Interviewer: The target is the anti-sigma factor antagonist from Planctomycetia: MSSYQHFEVSESGDVSIVNFKSDRIMEADMIDELGGELIQLADTDTSKVLLDFSNIAFLSSAALSRLIVMHKHCLANTVSLKLSGMTSDIEKVFTVTRLNTLFDIHAEQAGALASF

The starting minibinder is: SEEEEEEEEEELLEFALSILMELLKDYEMFSARELRRLAKEIKRILRENPKSKKIRKQAKRVLKTIDELMEEKLKQER

In silico complex, binder last:
């Protein structure tokens, strides 16, 4: 029973697409559970994961920490990880923090999918 | 407004630098290579913000922390 509390997974070809259920990823318990679920997804038979941020209006520093943990986990397990669909405000958080240099970020889902 | 956008951009940069400081508290968060990449970006922030004393102070603090972490990781790698 692969059912996630904090996101839904859809498939496009061999890519697992993550759609977050909440527009704000800021509460400590939520972030811990979300982080664990992302790692659980990366430990399945998937080799390609796309995180879709189109529903996200706010990310805390703790949420960013969990994304970095997932990124490192994907690298260690040969899982290709891409991010897409950020609003301009979310994109600015990554750009200003320079975290955009650590992640493979695409403006739109279609572009990210094409790049796998 | 233009003034409002400029204030929001500076406020966002301050927030981002505080985020980086929080993330850097975890010694294992970034590899030496990732720290080197971040250091280059922080130096760019310093060059692009010559007049903001607050941003420059925050950026220098982040850069010092990055340099200390890189030095420590290089010693362990020998």
């Amino acid at each position: 029973m692969s059912s996630y509390q904090h996101f839904e997974v859809s498939e496009s070809g061999d890519v697992s697409i993550v759609n977050f259920k909440s527009d704000r990823i800021m509460e400590a318990d939520m972030i811990d559970e979300l982080g664990g679920e992302l790692i659980q997804l990366a430990d399945t038979d998937t080799s390609k994961v796309l995180l879709d941020f189109s529903n996200i209006a706010f990310l805390s520093s703790a949420a960013l920490s969990r994304l970095i943990v997932m990124h490192k986990h994907c690298l260690a397990n040969t899982v290709s990880l891409k991010l897409s669909g950020m609003t301009s405000d979310i994109e600015k958080v990554f750009t200003v923090t320079r975290l955009n240099t650590l992640f493979d970020i695409h403006a739109e889902q279609a572009g990210a999918l094409a790049s796998f | 407004s233009e003034e409002e956008e400029e204030e929001e951009e500076e406020e966002l940069l301050e927030f981002a630098l505080s985020i980086l400081m929080e993330l850097l508290k975890d010694y294992e968060m970034f590899s030496a290579r990732e720290l080197r990449r971040l250091a280059k970006e922080i130096k760019r922030i310093l060059r692009e913000n010559p007049k903001s004393k607050k941003i420059r102070k925050q950026a220098k603090r982040v850069l010092k922390t990055i340099d200390e972490l890189m030095e420590e990781k290089l010693k362990q790698e020998r």

Designer: Every structure and outcome here is a computed prediction, with no affinity measured.

Interviewer: Say we change the binder's phenylalanine 15 to histidine and leucine 38 to alanine. Gain, loss, or no real change in binding?

Designer: A predicted gain. The start has no reliable docked position. Now His15, in the first helix, rests against target Phe58 and hydrogen-bonds to the Leu59 backbone, which phenylalanine's ring cannot do. Ala38, in the second helix, meets target Arg98. Either mutation could be responsible, and both enter the current lead.

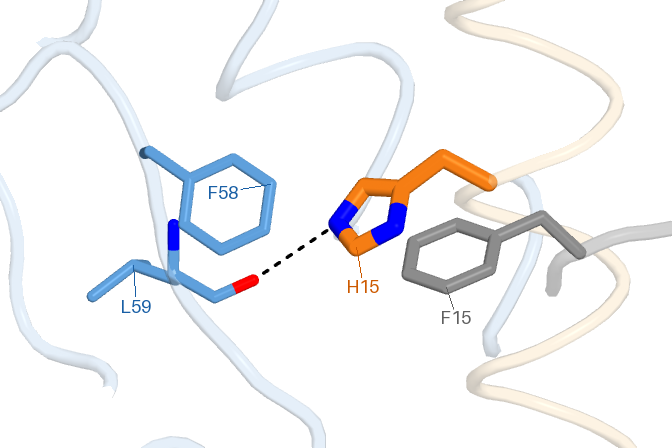
Phenylalanine 15 to histidine near target Phe58 and Leu59, with the old side chain gray, the new one orange and target residues blue. Only one of the repeated predictions is pictured each time, with dashes for its possible hydrogen bonds; the discussion ignores those that don't recur across predictions.

Interviewer: Is isoleucine 19 to alanine expected to keep, gain or lose binding?

Designer: Likely to gain, and it is carried forward. Ile19 touches target Ser61, Leu64 and Thr97, while alanine retains only Ser61. A smaller side chain may let the first helix sit more comfortably.

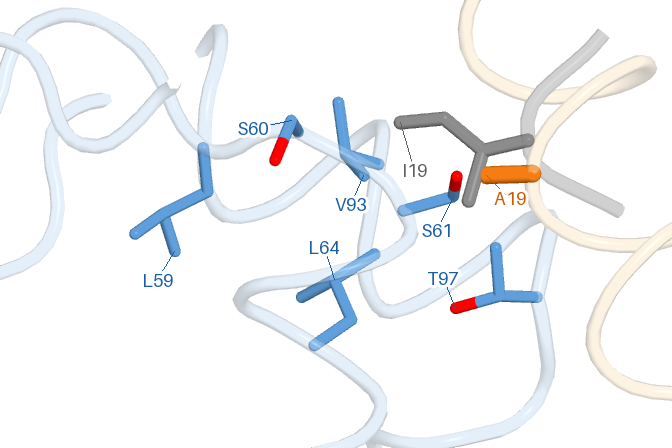
Isoleucine 19 to alanine near target Ser61, Leu64 and Thr97.

Interviewer: Take aspartate 26 to glutamate with phenylalanine 30 to lysine. Stronger binder, weaker binder, or no change?

Designer: Much weaker, in prediction, with no dependable pose. In the binder's loop, Asp26 has no consistent target contact, but Phe30 lies against target Arg98. Lysine could repel that arginine, though the pairing leaves the cause open.

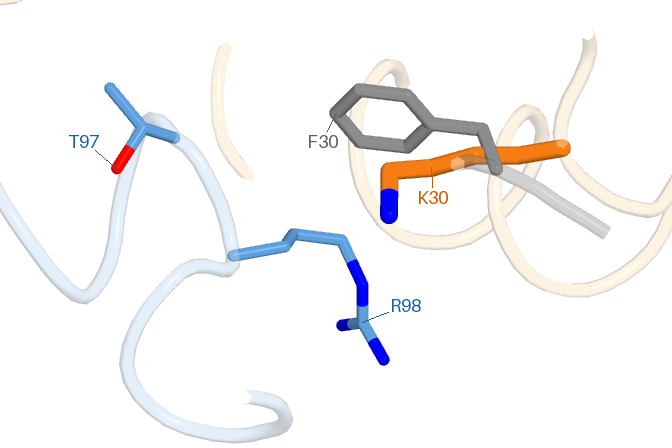
Phenylalanine 30 to lysine near target Thr97 and Arg98.

Interviewer: True or false: leucine 12 to arginine with leucine 13 to tryptophan changes binding very little.

Designer: False; predicted binding deteriorates sharply, and the docking becomes uncertain. Both first-helix leucines lean on target Lys92, and Leu12 also on Asp89. Added charge or bulk could disrupt that fit.

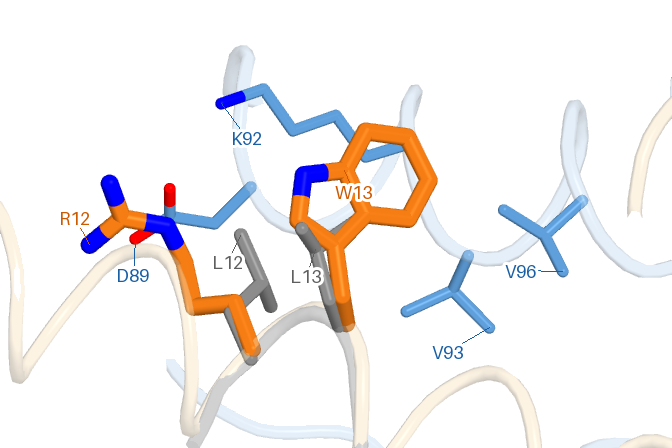
Leucine 12 to arginine and leucine 13 to tryptophan near target Asp89 and Lys92.

Interviewer: Is isoleucine 45 to histidine harmful or helpful to the complex?

Designer: Very harmful in the model, leaving no convincing pose. Ile45, in the second helix, contacts target Val96. A polar ring may suit that greasy spot poorly, or disturb the binder's own packing.

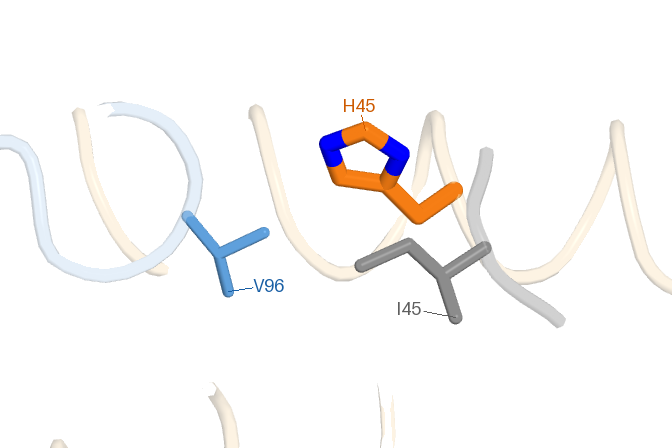
Isoleucine 45 to histidine near target Val96.

Interviewer: Suppose we change leucine 20 to isoleucine. Gain, loss, or little change?

Designer: A large predicted loss. Leu20 sits against target Thr97, and the variant has no reliable placement. Isoleucine is equally hydrophobic but branches next to the backbone, so shape probably matters here.

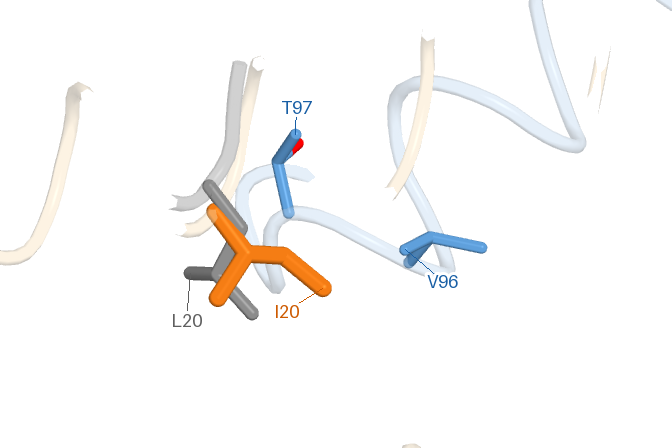
Leucine 20 to isoleucine, laid onto the earlier design's pose, near target Val96 and Thr97.

Interviewer: Should leucine 12 to glutamate keep, gain or lose binding?

Designer: Likely to lose heavily, with no trustworthy pose. Glutamate might pair with target Lys92, but it also brings negative charge toward Asp89 and gives up leucine's nonpolar packing against both.

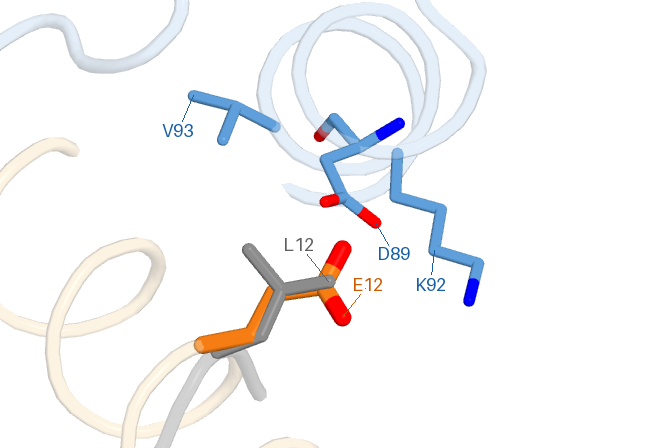
Leucine 12 to glutamate near target Asp89, Lys92 and Val93.

Interviewer: Sort phenylalanine 30 to tyrosine: stronger, weaker, or no change?

Designer: A much stronger predicted binder, which becomes the current lead. The ring stays against target Arg98, and tyrosine adds a hydrogen bond to the Thr97 backbone, plausibly anchoring the loop. Binder Glu34 gains packing with target Thr101, and binder Arg37 with Arg98 despite their like charges. Binder Ile45 loses touch with Val96.

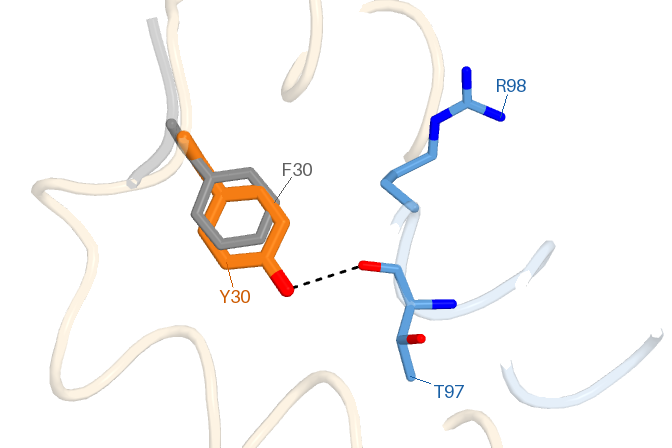
Phenylalanine 30 to tyrosine near target Thr97 and Arg98.

Interviewer: True or false: glutamate 34 to glutamine leaves binding much as it is.

Designer: False; modelled binding falls steeply, and no firm pose remains. Glu34, in the second helix, forms a salt bridge with target Arg98 and a hydrogen bond with Thr101. Glutamine is similar in size but neutral, suggesting that the charge matters.

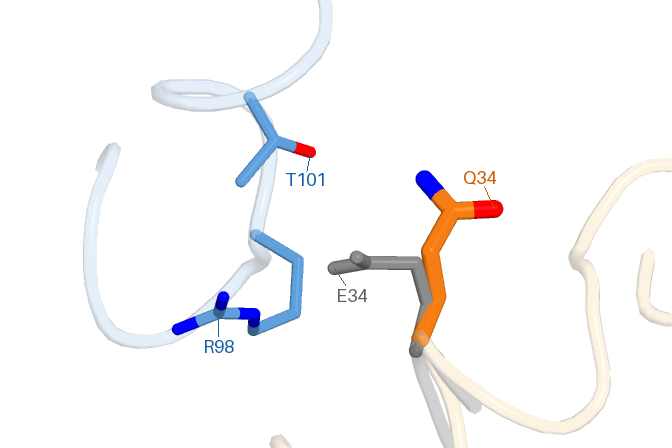
Glutamate 34 to glutamine, laid onto the earlier design's pose, near target Arg98 and Thr101.

Interviewer: Does glutamate 41 to glutamine harm or help?

Designer: Neither; it is predicted to be roughly neutral and is not adopted. Further along the second helix, Glu41 only grazes target Thr95. Glutamine packs there and hydrogen-bonds to its backbone, while binder Glu34 loses packing with Thr101. An extra hydrogen bond need not bring a net benefit.

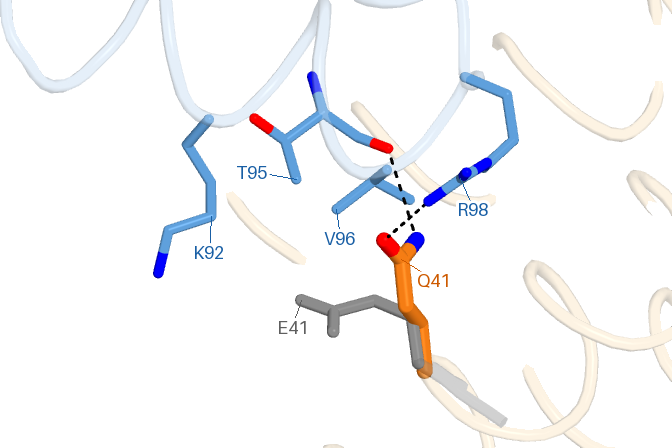
Glutamate 41 to glutamine near target Thr95.

Interviewer: Say we change alanine 19 to phenylalanine. Gain, loss, or neither?

Designer: A large computed loss. The ring reaches beyond target Ser61 to Leu64, Thr97 and Leu99. Binder Ile45 regains Val96, but binder Glu22 leaves Ser61. As with isoleucine here, bulk seems to add contacts at the expense of overall fit.

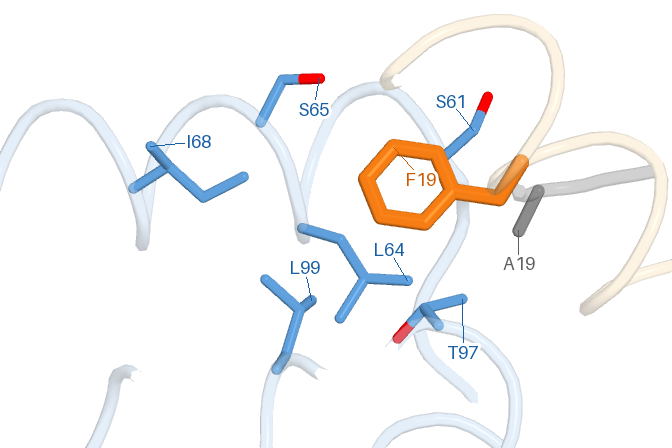
Alanine 19 to phenylalanine near target Ser61, Leu64, Thr97 and Leu99.

Interviewer: Would leucine 13 to tyrosine with glutamate 41 to glycine keep, gain or lose binding?

Designer: Likely to keep it, so the current lead stands. Tyr13 retains target Lys92 and adds Val96, while Gly41 gives up the faint Thr95 contact. Both positions look tolerant, though opposing effects could cancel.

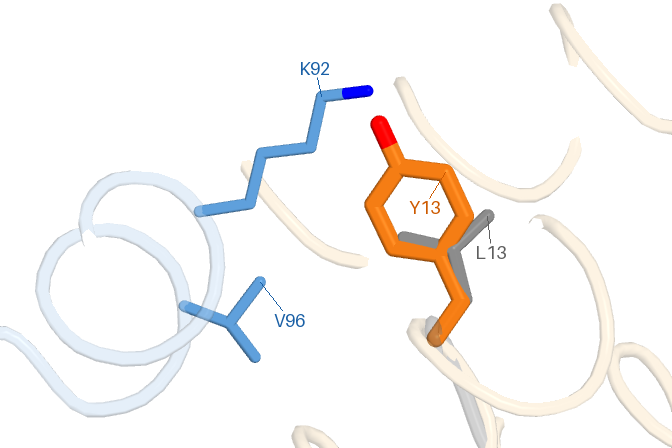
Leucine 13 to tyrosine near target Lys92 and Val96.

Interviewer: Where does leucine 20 to valine with arginine 37 to aspartate fall: stronger, weaker, or unchanged?

Designer: Far weaker by prediction, without a settled pose. Aspartate should ease the repulsion between binder Arg37 and target Arg98, but is too short to pack the same way. Valine, near target Thr97, branches like the isoleucine that fares badly there. Either may contribute.

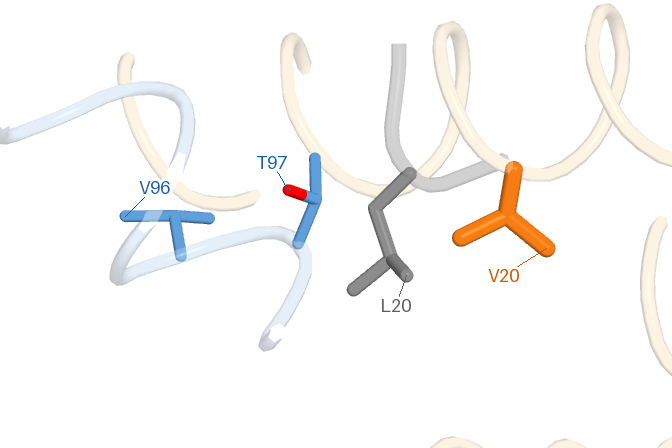
Leucine 20 to valine near target Val96 and Thr97.

Interviewer: True or false: aspartate 26 to asparagine with alanine 38 to glutamate makes little difference.

Designer: False; expected binding deteriorates greatly, and the placement is unreliable. Asp26 just brushes target Lys72 in the current lead, while Ala38 nestles against Arg98. Glutamate offers a complementary charge but may lack room; the mutations' effects cannot be separated.

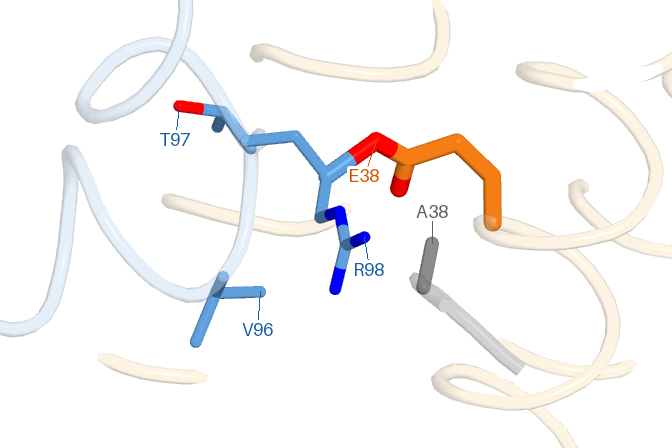
Alanine 38 to glutamate near target Val96, Thr97 and Arg98.

Interviewer: Is leucine 12 to glutamine harmful or helpful?

Designer: Predicted to be very harmful. Glutamine keeps target Asp89 but loses Lys92, while binder Leu20 picks up Val96. Since a neutral replacement also suffers, leucine's nonpolar shape probably matters beyond any question of charge.

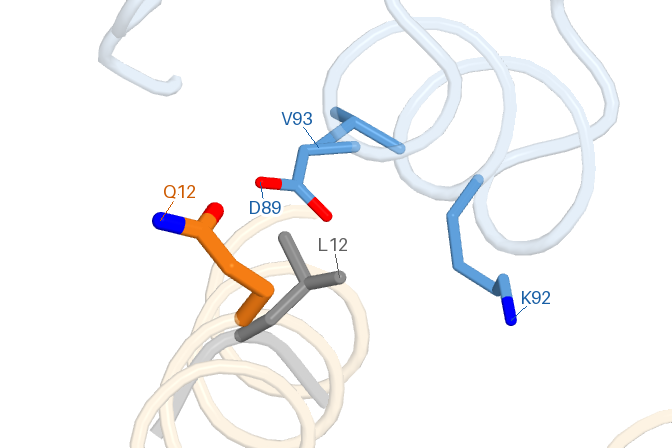
Leucine 12 to glutamine near target Asp89, Lys92 and Val93.

Interviewer: Say we introduce glutamate 22 to proline. Gain, loss, or no real change?

Designer: A large modelled loss. Glu22 rests on target Ser61, which proline scarcely reaches. Binder Leu17 gains target Val96 and binder Arg37 stops packing against Arg98. Proline lacks a backbone hydrogen-bond donor and may distort the first helix.

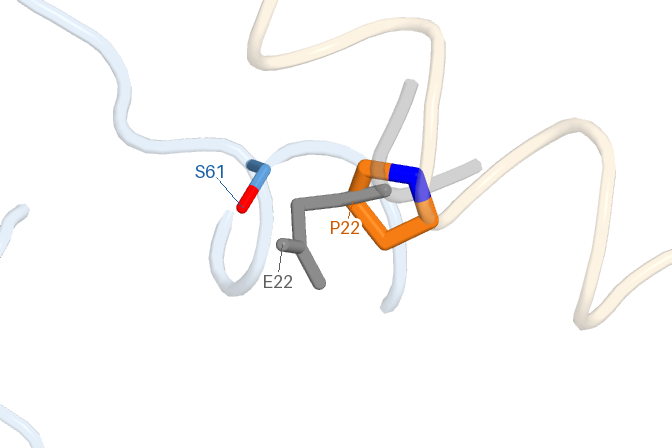
Glutamate 22 to proline near target Ser61.

Interviewer: Is leucine 12 to threonine with alanine 19 to valine expected to keep, gain or lose binding?

Designer: Likely to lose. Thr12 retains target Asp89 and Lys92 and adds a hydrogen bond to Asp89, while Val19 reaches Thr97 as well as Ser61. Binder Leu20 gains Val96, but binder Glu34 loses packing with Thr101. Polarity at 12 or bulk at 19 could explain the decline.

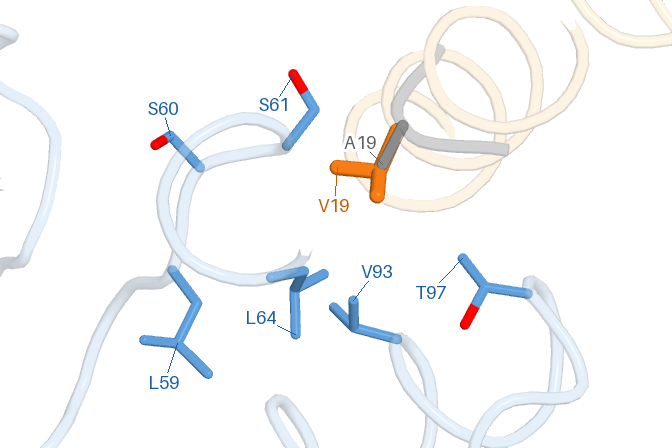
Alanine 19 to valine near target Ser61, Leu64 and Thr97.

Interviewer: Sort alanine 16 to glycine with arginine 37 to leucine: stronger, weaker, or no change?

Designer: Much weaker, as computed. Ala16 fits against target Val93 and Val96, whereas glycine only skims Val96 and Thr97. Leu37 hardly reaches target Arg98, and binder Glu34 loses its salt bridge and Thr101 packing. Binder His15 and Leu17 gain Val93 and Val96 respectively, apparently without compensating. Neither mutation can be singled out.

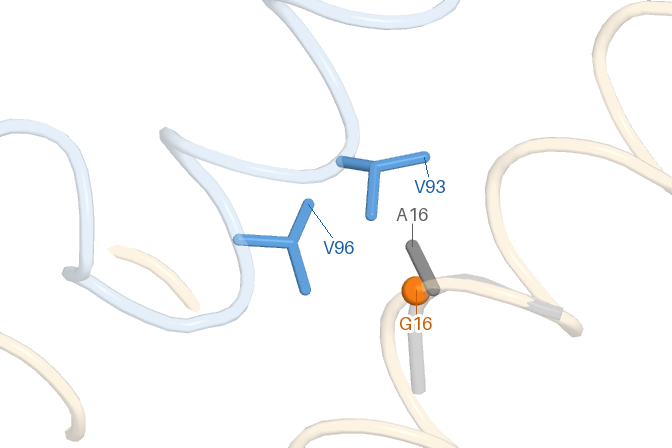
Alanine 16 to glycine near target Val93 and Val96.

Interviewer: True or false: alanine 38 to tryptophan with glutamate 41 to serine barely changes binding.

Designer: False; predicted binding drops sharply, with no credible pose. Position 41, at the fringe by target Thr95, has tolerated other replacements, so tryptophan crowding target Arg98 is the likelier, though unproven, cause.

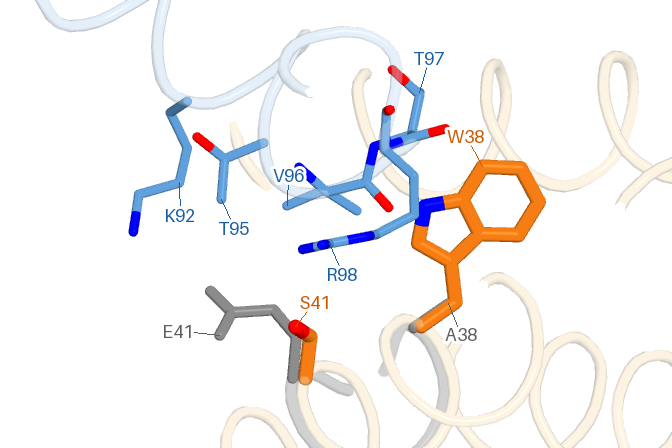
Glutamate 41 to serine and alanine 38 to tryptophan, laid onto the earlier design's pose, near target Thr95 and Arg98.

Interviewer: Which design comes out best overall?

Designer: The one combining phenylalanine 15 to histidine, isoleucine 19 to alanine, phenylalanine 30 to tyrosine and leucine 38 to alanine. It is predicted to bind far better than the start, with a confidently modelled interface: SEEEEEEEEEELLEHALSALMELLKDYEMYSARELRRAAKEIKRILRENPKSKKIRKQAKRVLKTIDELMEEKLKQER

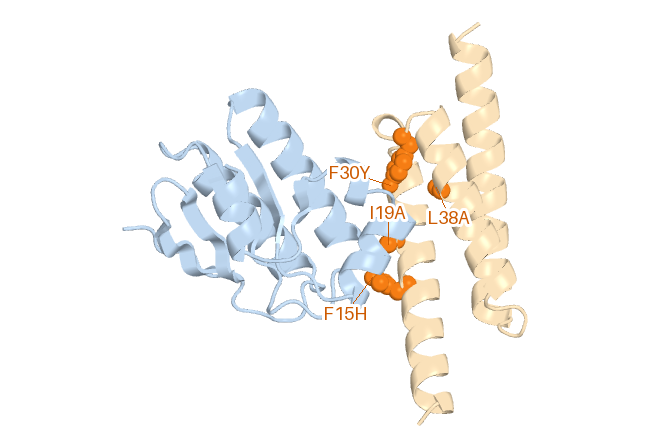
The final complex, with the target pale blue, the binder pale orange and side chains that differ from the start as orange spheres.

Interviewer: What does this target want from a binder?

Designer: The predictions favor a closely fitting, mostly nonpolar first helix: Leu12 against target Asp89 and Lys92, Leu20 against Thr97, and a small alanine at 19 by Ser61. Ala16 against target Val93 and Val96, and His15 bonded to the Leu59 backbone, also look suitable, though neither is tested alone. Binder Leu23 and Met29 cover target Ile68 but are never varied.

Around target Arg98, they favor tyrosine at 30 for its ring and its bond to the Thr97 backbone, a negative glutamate at 34, and probably a small residue at 38. Binder positions 13 and 41 appear more forgiving.

They disfavor polar replacements at 12, bulk at 19, branching next to the backbone at 20, proline at 22, neutralizing 34 and histidine at 45. On this surface, fit seems to matter more than added contacts.